# A helical minibinder against RimM

The starting design is a 66-residue minibinder with three helices, and it has no reliable placement on its target, the bacterial ribosome maturation factor RimM.

Target sequence: MQHSDCFQLGYIAKLHGYKGEVSLFLDVTNPEDYRTLDAFFIDINGQLTPFFVKSFVLKNKGFAAVKLEGVDSENDAKVILRKSCYLPISILPELDDKHFYDHEIIGFKLIDTRFGETGIIEQVIDNSVNPLLLVMNGDKEILIPFIDGLVQKVDRKAKTLHVTSPEGLIEMYMG

Starting design: MSPLFKGMTRKEAGKEATKMIAKAKSEEERKYVIKMMYEIFEEHIKEKRGEKALEKFLKVKKELDQ

Here is the predicted structure of the unmutated complex.
Amino acid sequence: MQHSDCFQLGYIAKLHGYKGEVSLFLDVTNPEDYRTLDAFFIDINGQLTPFFVKSFVLKNKGFAAVKLEGVDSENDAKVILRKSCYLPISILPELDDKHFYDHEIIGFKLIDTRFGETGIIEQVIDNSVNPLLLVMNGDKEILIPFIDGLVQKVDRKAKTLHVTSPEGLIEMYMG
Amino acid sequence: MSPLFKGMTRKEAGKEATKMIAKAKSEEERKYVIKMMYEIFEEHIKEKRGEKALEKFLKVKKELDQ
């Protein structure tokens, strides 16, 4: 299985104690979407290797306290320390029509309830405060913040993201 | 499932395979254990997510065997 077939979840940041518990940094837009994670892959020397979750407890700032089956000591956990973590795209749970994975909407057309067709989603910019959508319309770069109530519908068949952005925001970028 | 894990639950097999990967001393041994861990994961997907999810995962895996 290749890395291009996977969504990058984050990495094993550090060890906790001597019984194999680890800290996982979730490098994702909404860590809450992964609260029920039961298995994931860790890149061990270029080989994506599956691990099974015994317990998963979200902490602050995108970290989770994770106990993995079979990782029971400090020596066991050293094998995975600082390694990148992945989920196969093919087995990601489908989200409802108001939620999405970041990779899923790259290339979608953004449609605003007031402005209409706005452009193509180029990137989801994750910062420490609020994620932003980078939407391209020709040479214009439109940055739309993820505010409460922004996303109205994710239409996966049409590959469109329907939003209600702050009034006047898109027009400001369009000139 | 691998004969090494015959008679074990999926959870027990996953635990044992993880311990084996931590102790592996050669690339050949490591690859063998990882292959077994993939088999356990396939059973996990089938059980938790259903046959359709397994088929999607297996399509990706087949492309890698080329």

All structures and binding effects here come from computation, not experiment. Each design is built from the reference, the best design so far, and compared with it. Edits always name binder residues.

## Side chains across the three helices

The first design carries F41Q in helix 2, where the phenylalanine has no assignable partners because the starting pose is uncertain. Predicted affinity falls. The glutamine variant is just as hard to place, though losing a large nonpolar side chain is a plausible cost.

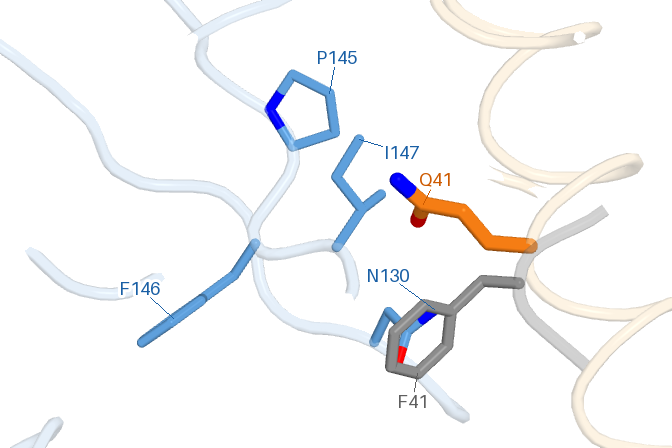
F41Q near target N130, P145, F146 and I147, with the old binder laid onto the new pose, the old side chain gray, the new one orange and target residues blue. The close-ups each come from a single predicted structure, whose polar contacts are dashed; the text counts only contacts that most of the models share.

Y38F removes the hydroxyl from a helix 2 tyrosine whose contacts are also unknown. The edit is predicted to impair binding, and the pose stays unresolved. Since the ring is retained, the hydroxyl may contribute, perhaps through a hydrogen bond.

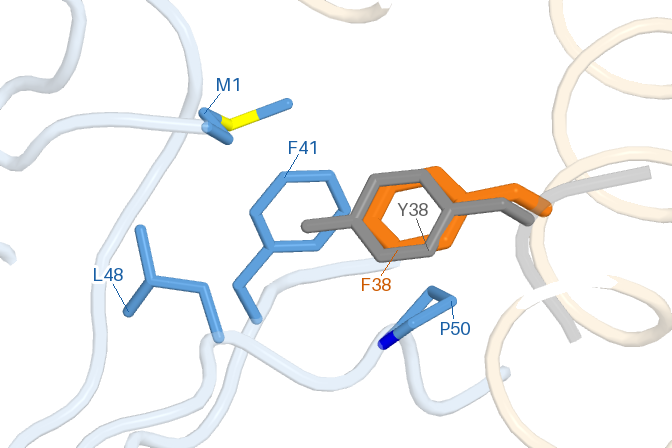
Y38F with target M1, F41, L48 and P50.

In helix 1, T18H exchanges a small threonine, as yet without defined partners, for an imidazole ring. Predicted affinity drops. Histidine may be too bulky here, but there is no dependable pose to check that against.

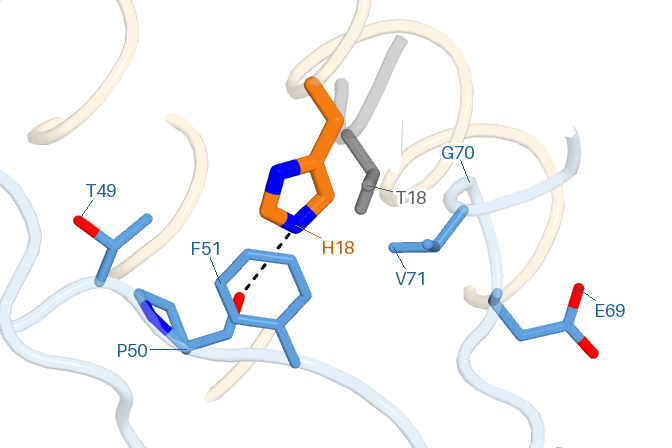
T18H beside target T49, P50, F51, E69, G70 and V71.

K56Y/F57L changes two helix 3 neighbors with no established contacts, adding a ring at one position and removing one at the next. Together they lower predicted affinity. The binder still does not settle, so contacts offer no explanation and the two effects cannot be separated.

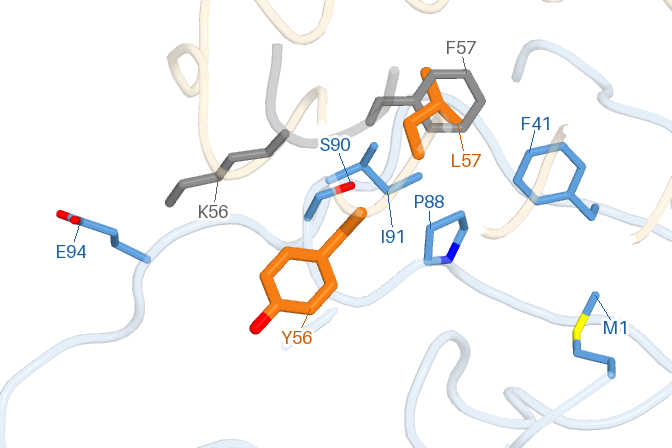
K56Y/F57L with target M1, F41, P88, S90, I91 and E94.

Y38A returns to the unplaced helix 2 tyrosine and cuts it back to a methyl group. Binding is predicted to weaken, again without a clear pose. Both replacements tried at this position fare worse, suggesting that the complete tyrosine is useful.

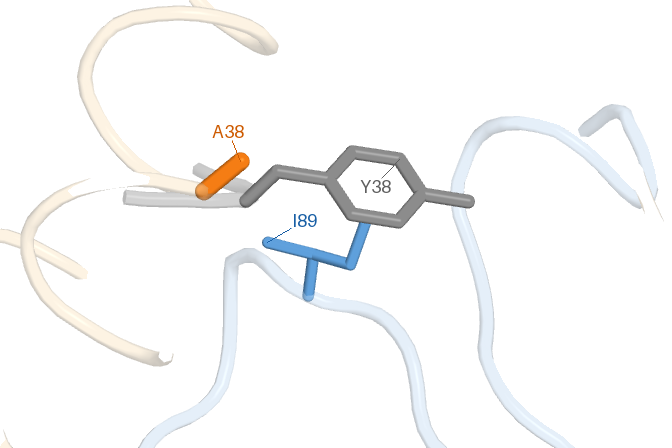
Y38A near target I89, with the old binder superimposed on the new pose.

## Helix 1 and the surface opposite it

The starting design is still the reference when A22F puts an aromatic ring in place of a helix 1 alanine with no known partners. Predicted affinity rises sharply. The binder now takes a defined pose, with F22 resting against target V71, D76 and V79. The ring probably anchors the helix by covering two valines that a methyl group could hardly reach. This design becomes the reference.

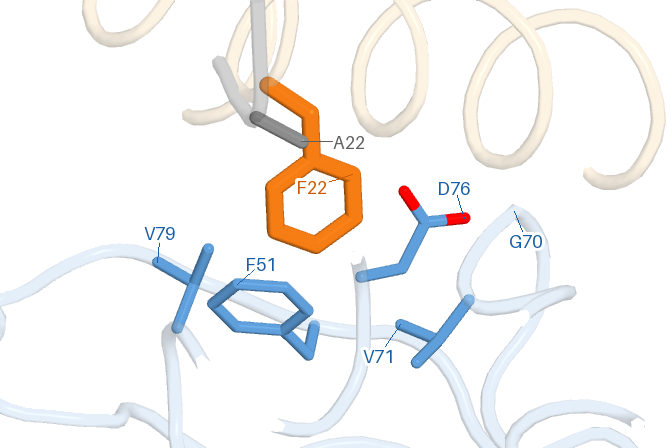
A22F with target F51, G70, V71, D76 and V79.

G14I/T18K alters the same face of helix 1. In the reference, G14 only grazes target F52, while T18 lies against target F51, E69 and G70 and hydrogen-bonds to the E69 backbone. The pair is predicted to impair binding severely, and the defined pose is lost. A long, charged lysine may be unable to reproduce threonine's close fit, or branched isoleucine may crowd position 14. Either edit could be responsible.

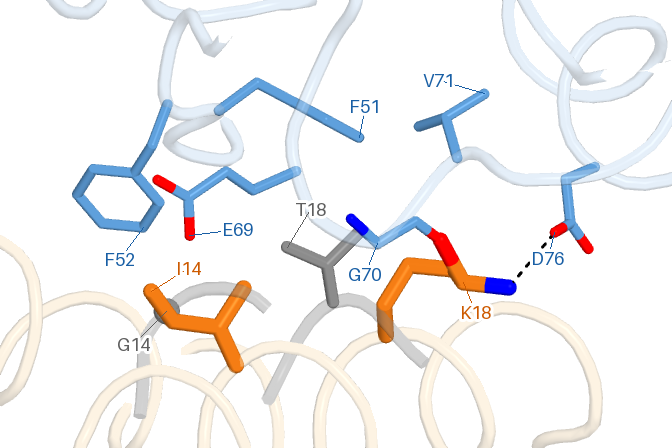
G14I/T18K among target F51, F52, E69, G70, V71 and D76.

G14M changes only the glycine, with its marginal contact to target F52. Predicted affinity rises, and the edit is carried forward. M14 packs against target P50 and F52, although some packing disappears elsewhere: binder T18 with target E69, binder F41 with target F52, and binder H44 with target D38. Flexible methionine likely fills a nonpolar gap, and it also favors a helix more than glycine does. Position 14 evidently has room for a larger side chain, at least an unbranched one.

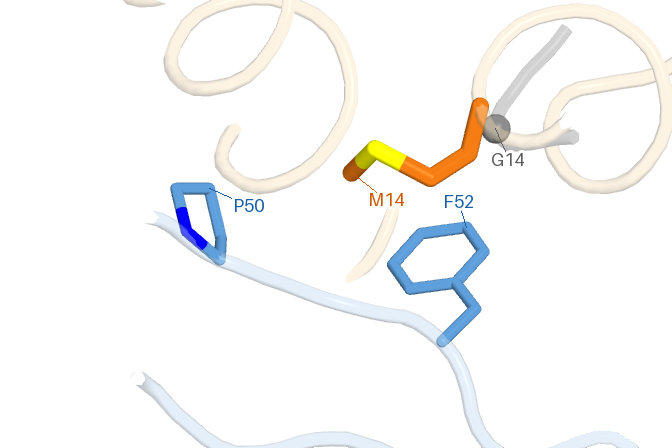
G14M with target P50 and F52.

F22W/F41D enlarges the ring that meets target V71, D76 and V79, and puts an acid in place of binder F41, which contacts target A39, F41, P50 and I91. There is a large fall in predicted affinity, and the binder can no longer be placed reliably. Burying a carboxylate in that nonpolar patch would be costly, in line with the earlier result for glutamine. Tryptophan may also be too large for its site, but it is not tested alone.

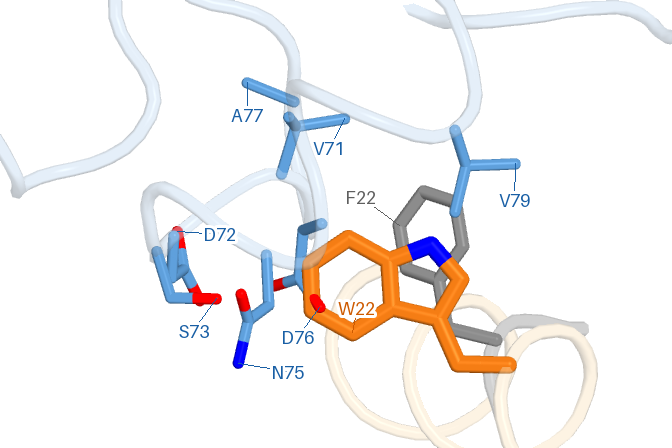
F22W near target V71, D76, V79 and their neighbors, with the variant laid onto the earlier design's pose.

R10F/T18Y brings two aromatic rings into helix 1. Binder R10 scarcely reaches target F52, whereas T18 contacts target F51 and G70 and bonds to the E69 backbone. Predicted affinity falls steeply. The binder adopts a different pose, in which Y18 meets target L132, L143 and P145 and hydrogen-bonds to target Y173 and the L143 backbone. Binder F10 finds no lasting partner. These new contacts apparently cannot make up for the original site. Every design with a larger residue at position 18 has fared worse, although only T18H isolates that change.

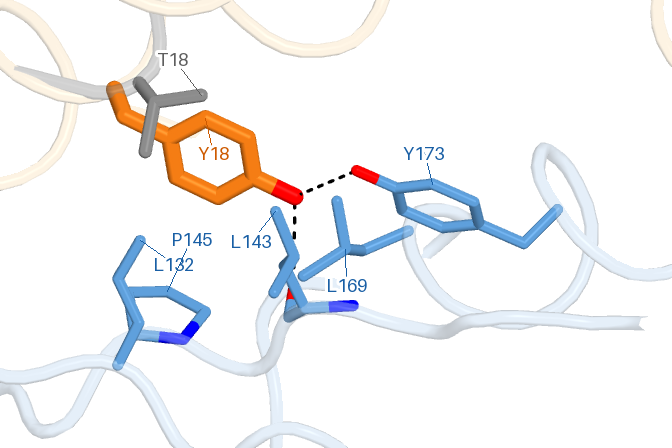
T18Y with target L132, L143, P145, L169 and Y173, the old binder laid onto the new pose.

## Helix 3 and the edges of the interface

A53V/L64S edits two sites along helix 3. A53 has no consistent target contact, and L64 lies against target H3 and L48. The combination is predicted to improve binding and becomes the reference. V53 now reaches target I91, while S64 touches target Q2 and hydrogen-bonds to target D5. Binder Y38 also gains contact with target M1. Added nonpolar packing and a better match to the target's polar N-terminal residues could both help, so neither edit can take the credit alone.

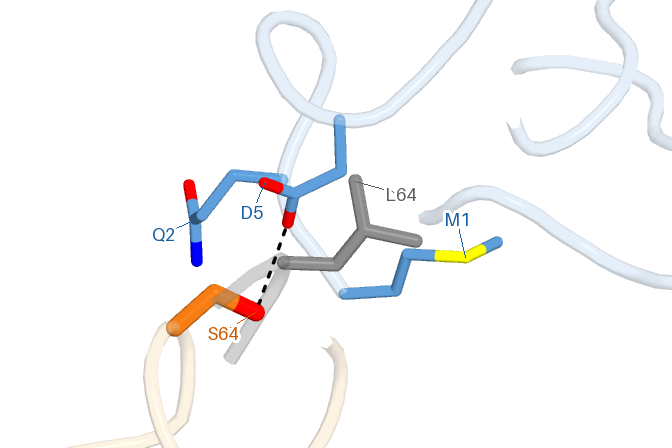
L64S beside target M1, Q2 and D5, with the old binder overlaid on the new pose.

Back on helix 1, K19R replaces a lysine that just brushes target G70 and D72. Predicted affinity is essentially unchanged, and the reference keeps lysine. R19 does form a salt bridge with target D72. Such a pair may add little at the edge of an interface, where water competes for both charges and a mobile side chain must be held still.

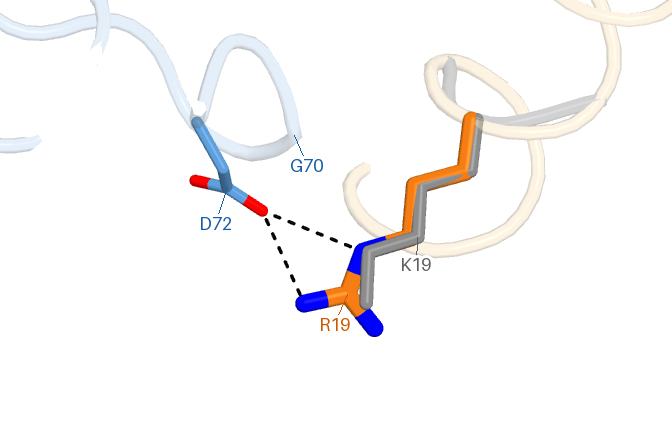
K19R with target G70 and D72.

H44E replaces a helix 2 histidine that hydrogen-bonds to target D38 and leans on target F52. This single edit greatly reduces predicted affinity. E44 keeps the F52 contact but loses the hydrogen bond, and its negative charge probably repels D38. Other contacts shift too. Binder M14 loses target P50, binder T18 loses its bond to the target E69 backbone, and binder F41 trades target I91 for F52. A new salt bridge from binder R49 to target D38 and a backbone hydrogen bond between binder K56 and target S90 do not compensate.

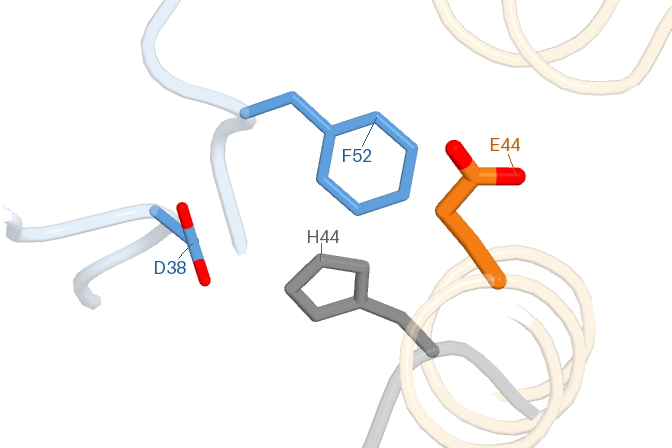
H44E with target D38 and F52.

R10M/V53I changes the arginine at the fringe of target F52 and lengthens the valine that touches target I91. The design is predicted to bind less well. M10 remains peripheral, I53 holds no steady contact, and binder F57 loses its packing against target F41, P88 and I91, although binder K48 gains a salt bridge to target D38. Isoleucine may unseat this part of helix 3, but an effect of R10M cannot be excluded.

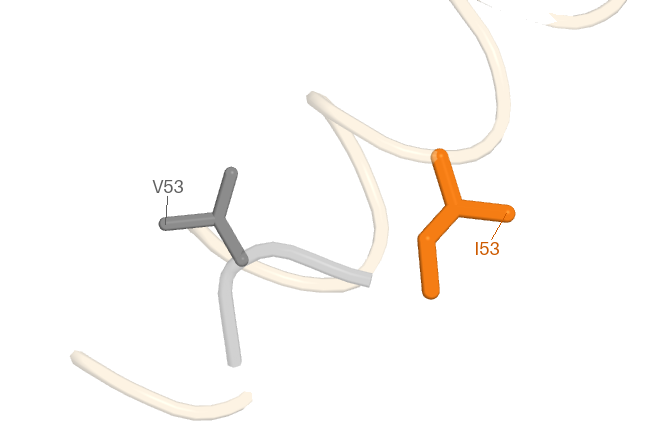
V53I with the old binder laid onto the new pose and no target residue close enough to draw.

F57Y adds a hydroxyl to the helix 3 ring that sits among target M1, F41, P88 and I91. Predicted affinity holds about level, so the reference is retained. Y57 keeps those partners except target F41, while binder K56 and K61 pick up target S90 and M1, respectively. The gains and the loss may roughly cancel.

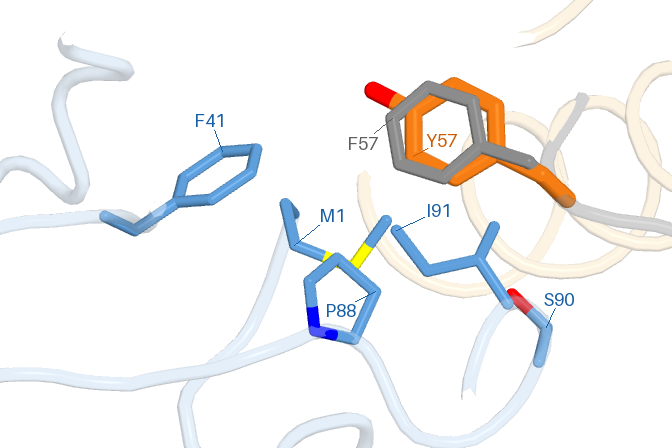
F57Y among target M1, F41, P88, S90 and I91.

## The whole interface

The best design of the series carries G14M/A22F/A53V/L64S. Its predicted affinity is far higher than that of the starting design, and its interface is modelled with confidence.

Final sequence: MSPLFKGMTRKEAMKEATKMIFKAKSEEERKYVIKMMYEIFEEHIKEKRGEKVLEKFLKVKKESDQ

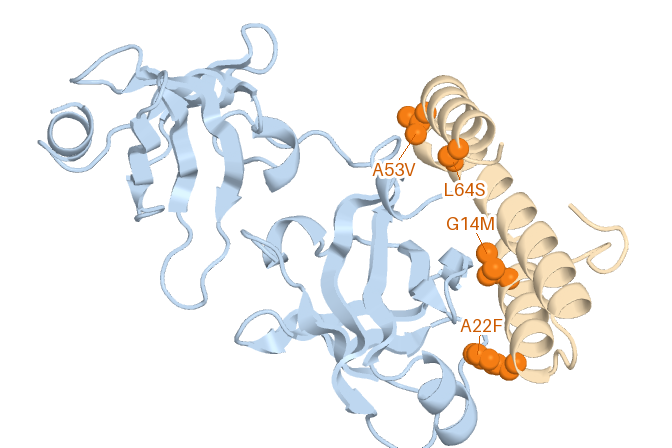
The final complex, with the target pale blue, the binder pale orange and side chains that differ from the start shown as orange spheres.

The predictions favor a binder that covers RimM's nonpolar patches with well-fitted side chains. Helix 1 does best with phenylalanine at 22 against target V71 and V79, and flexible methionine at 14 against target P50 and F52. On helix 2, binder Y38 and F41 cover the area around target F41 and P50, and the tyrosine also bonds to the target L48 backbone. On helix 3, either phenylalanine or tyrosine at 57 suits target P88 and I91. Valine at 53 and serine at 64 are favored as a pair, meeting target I91 and D5.

Among polar contacts, the predictions favor keeping a small threonine at 18 beside the target E69 backbone and histidine at 44 beside target D38. They argue against bulky residues at 18, polar or charged residues at binder position 41, and an acid at 44. An added salt bridge from position 19 brings no clear predicted gain.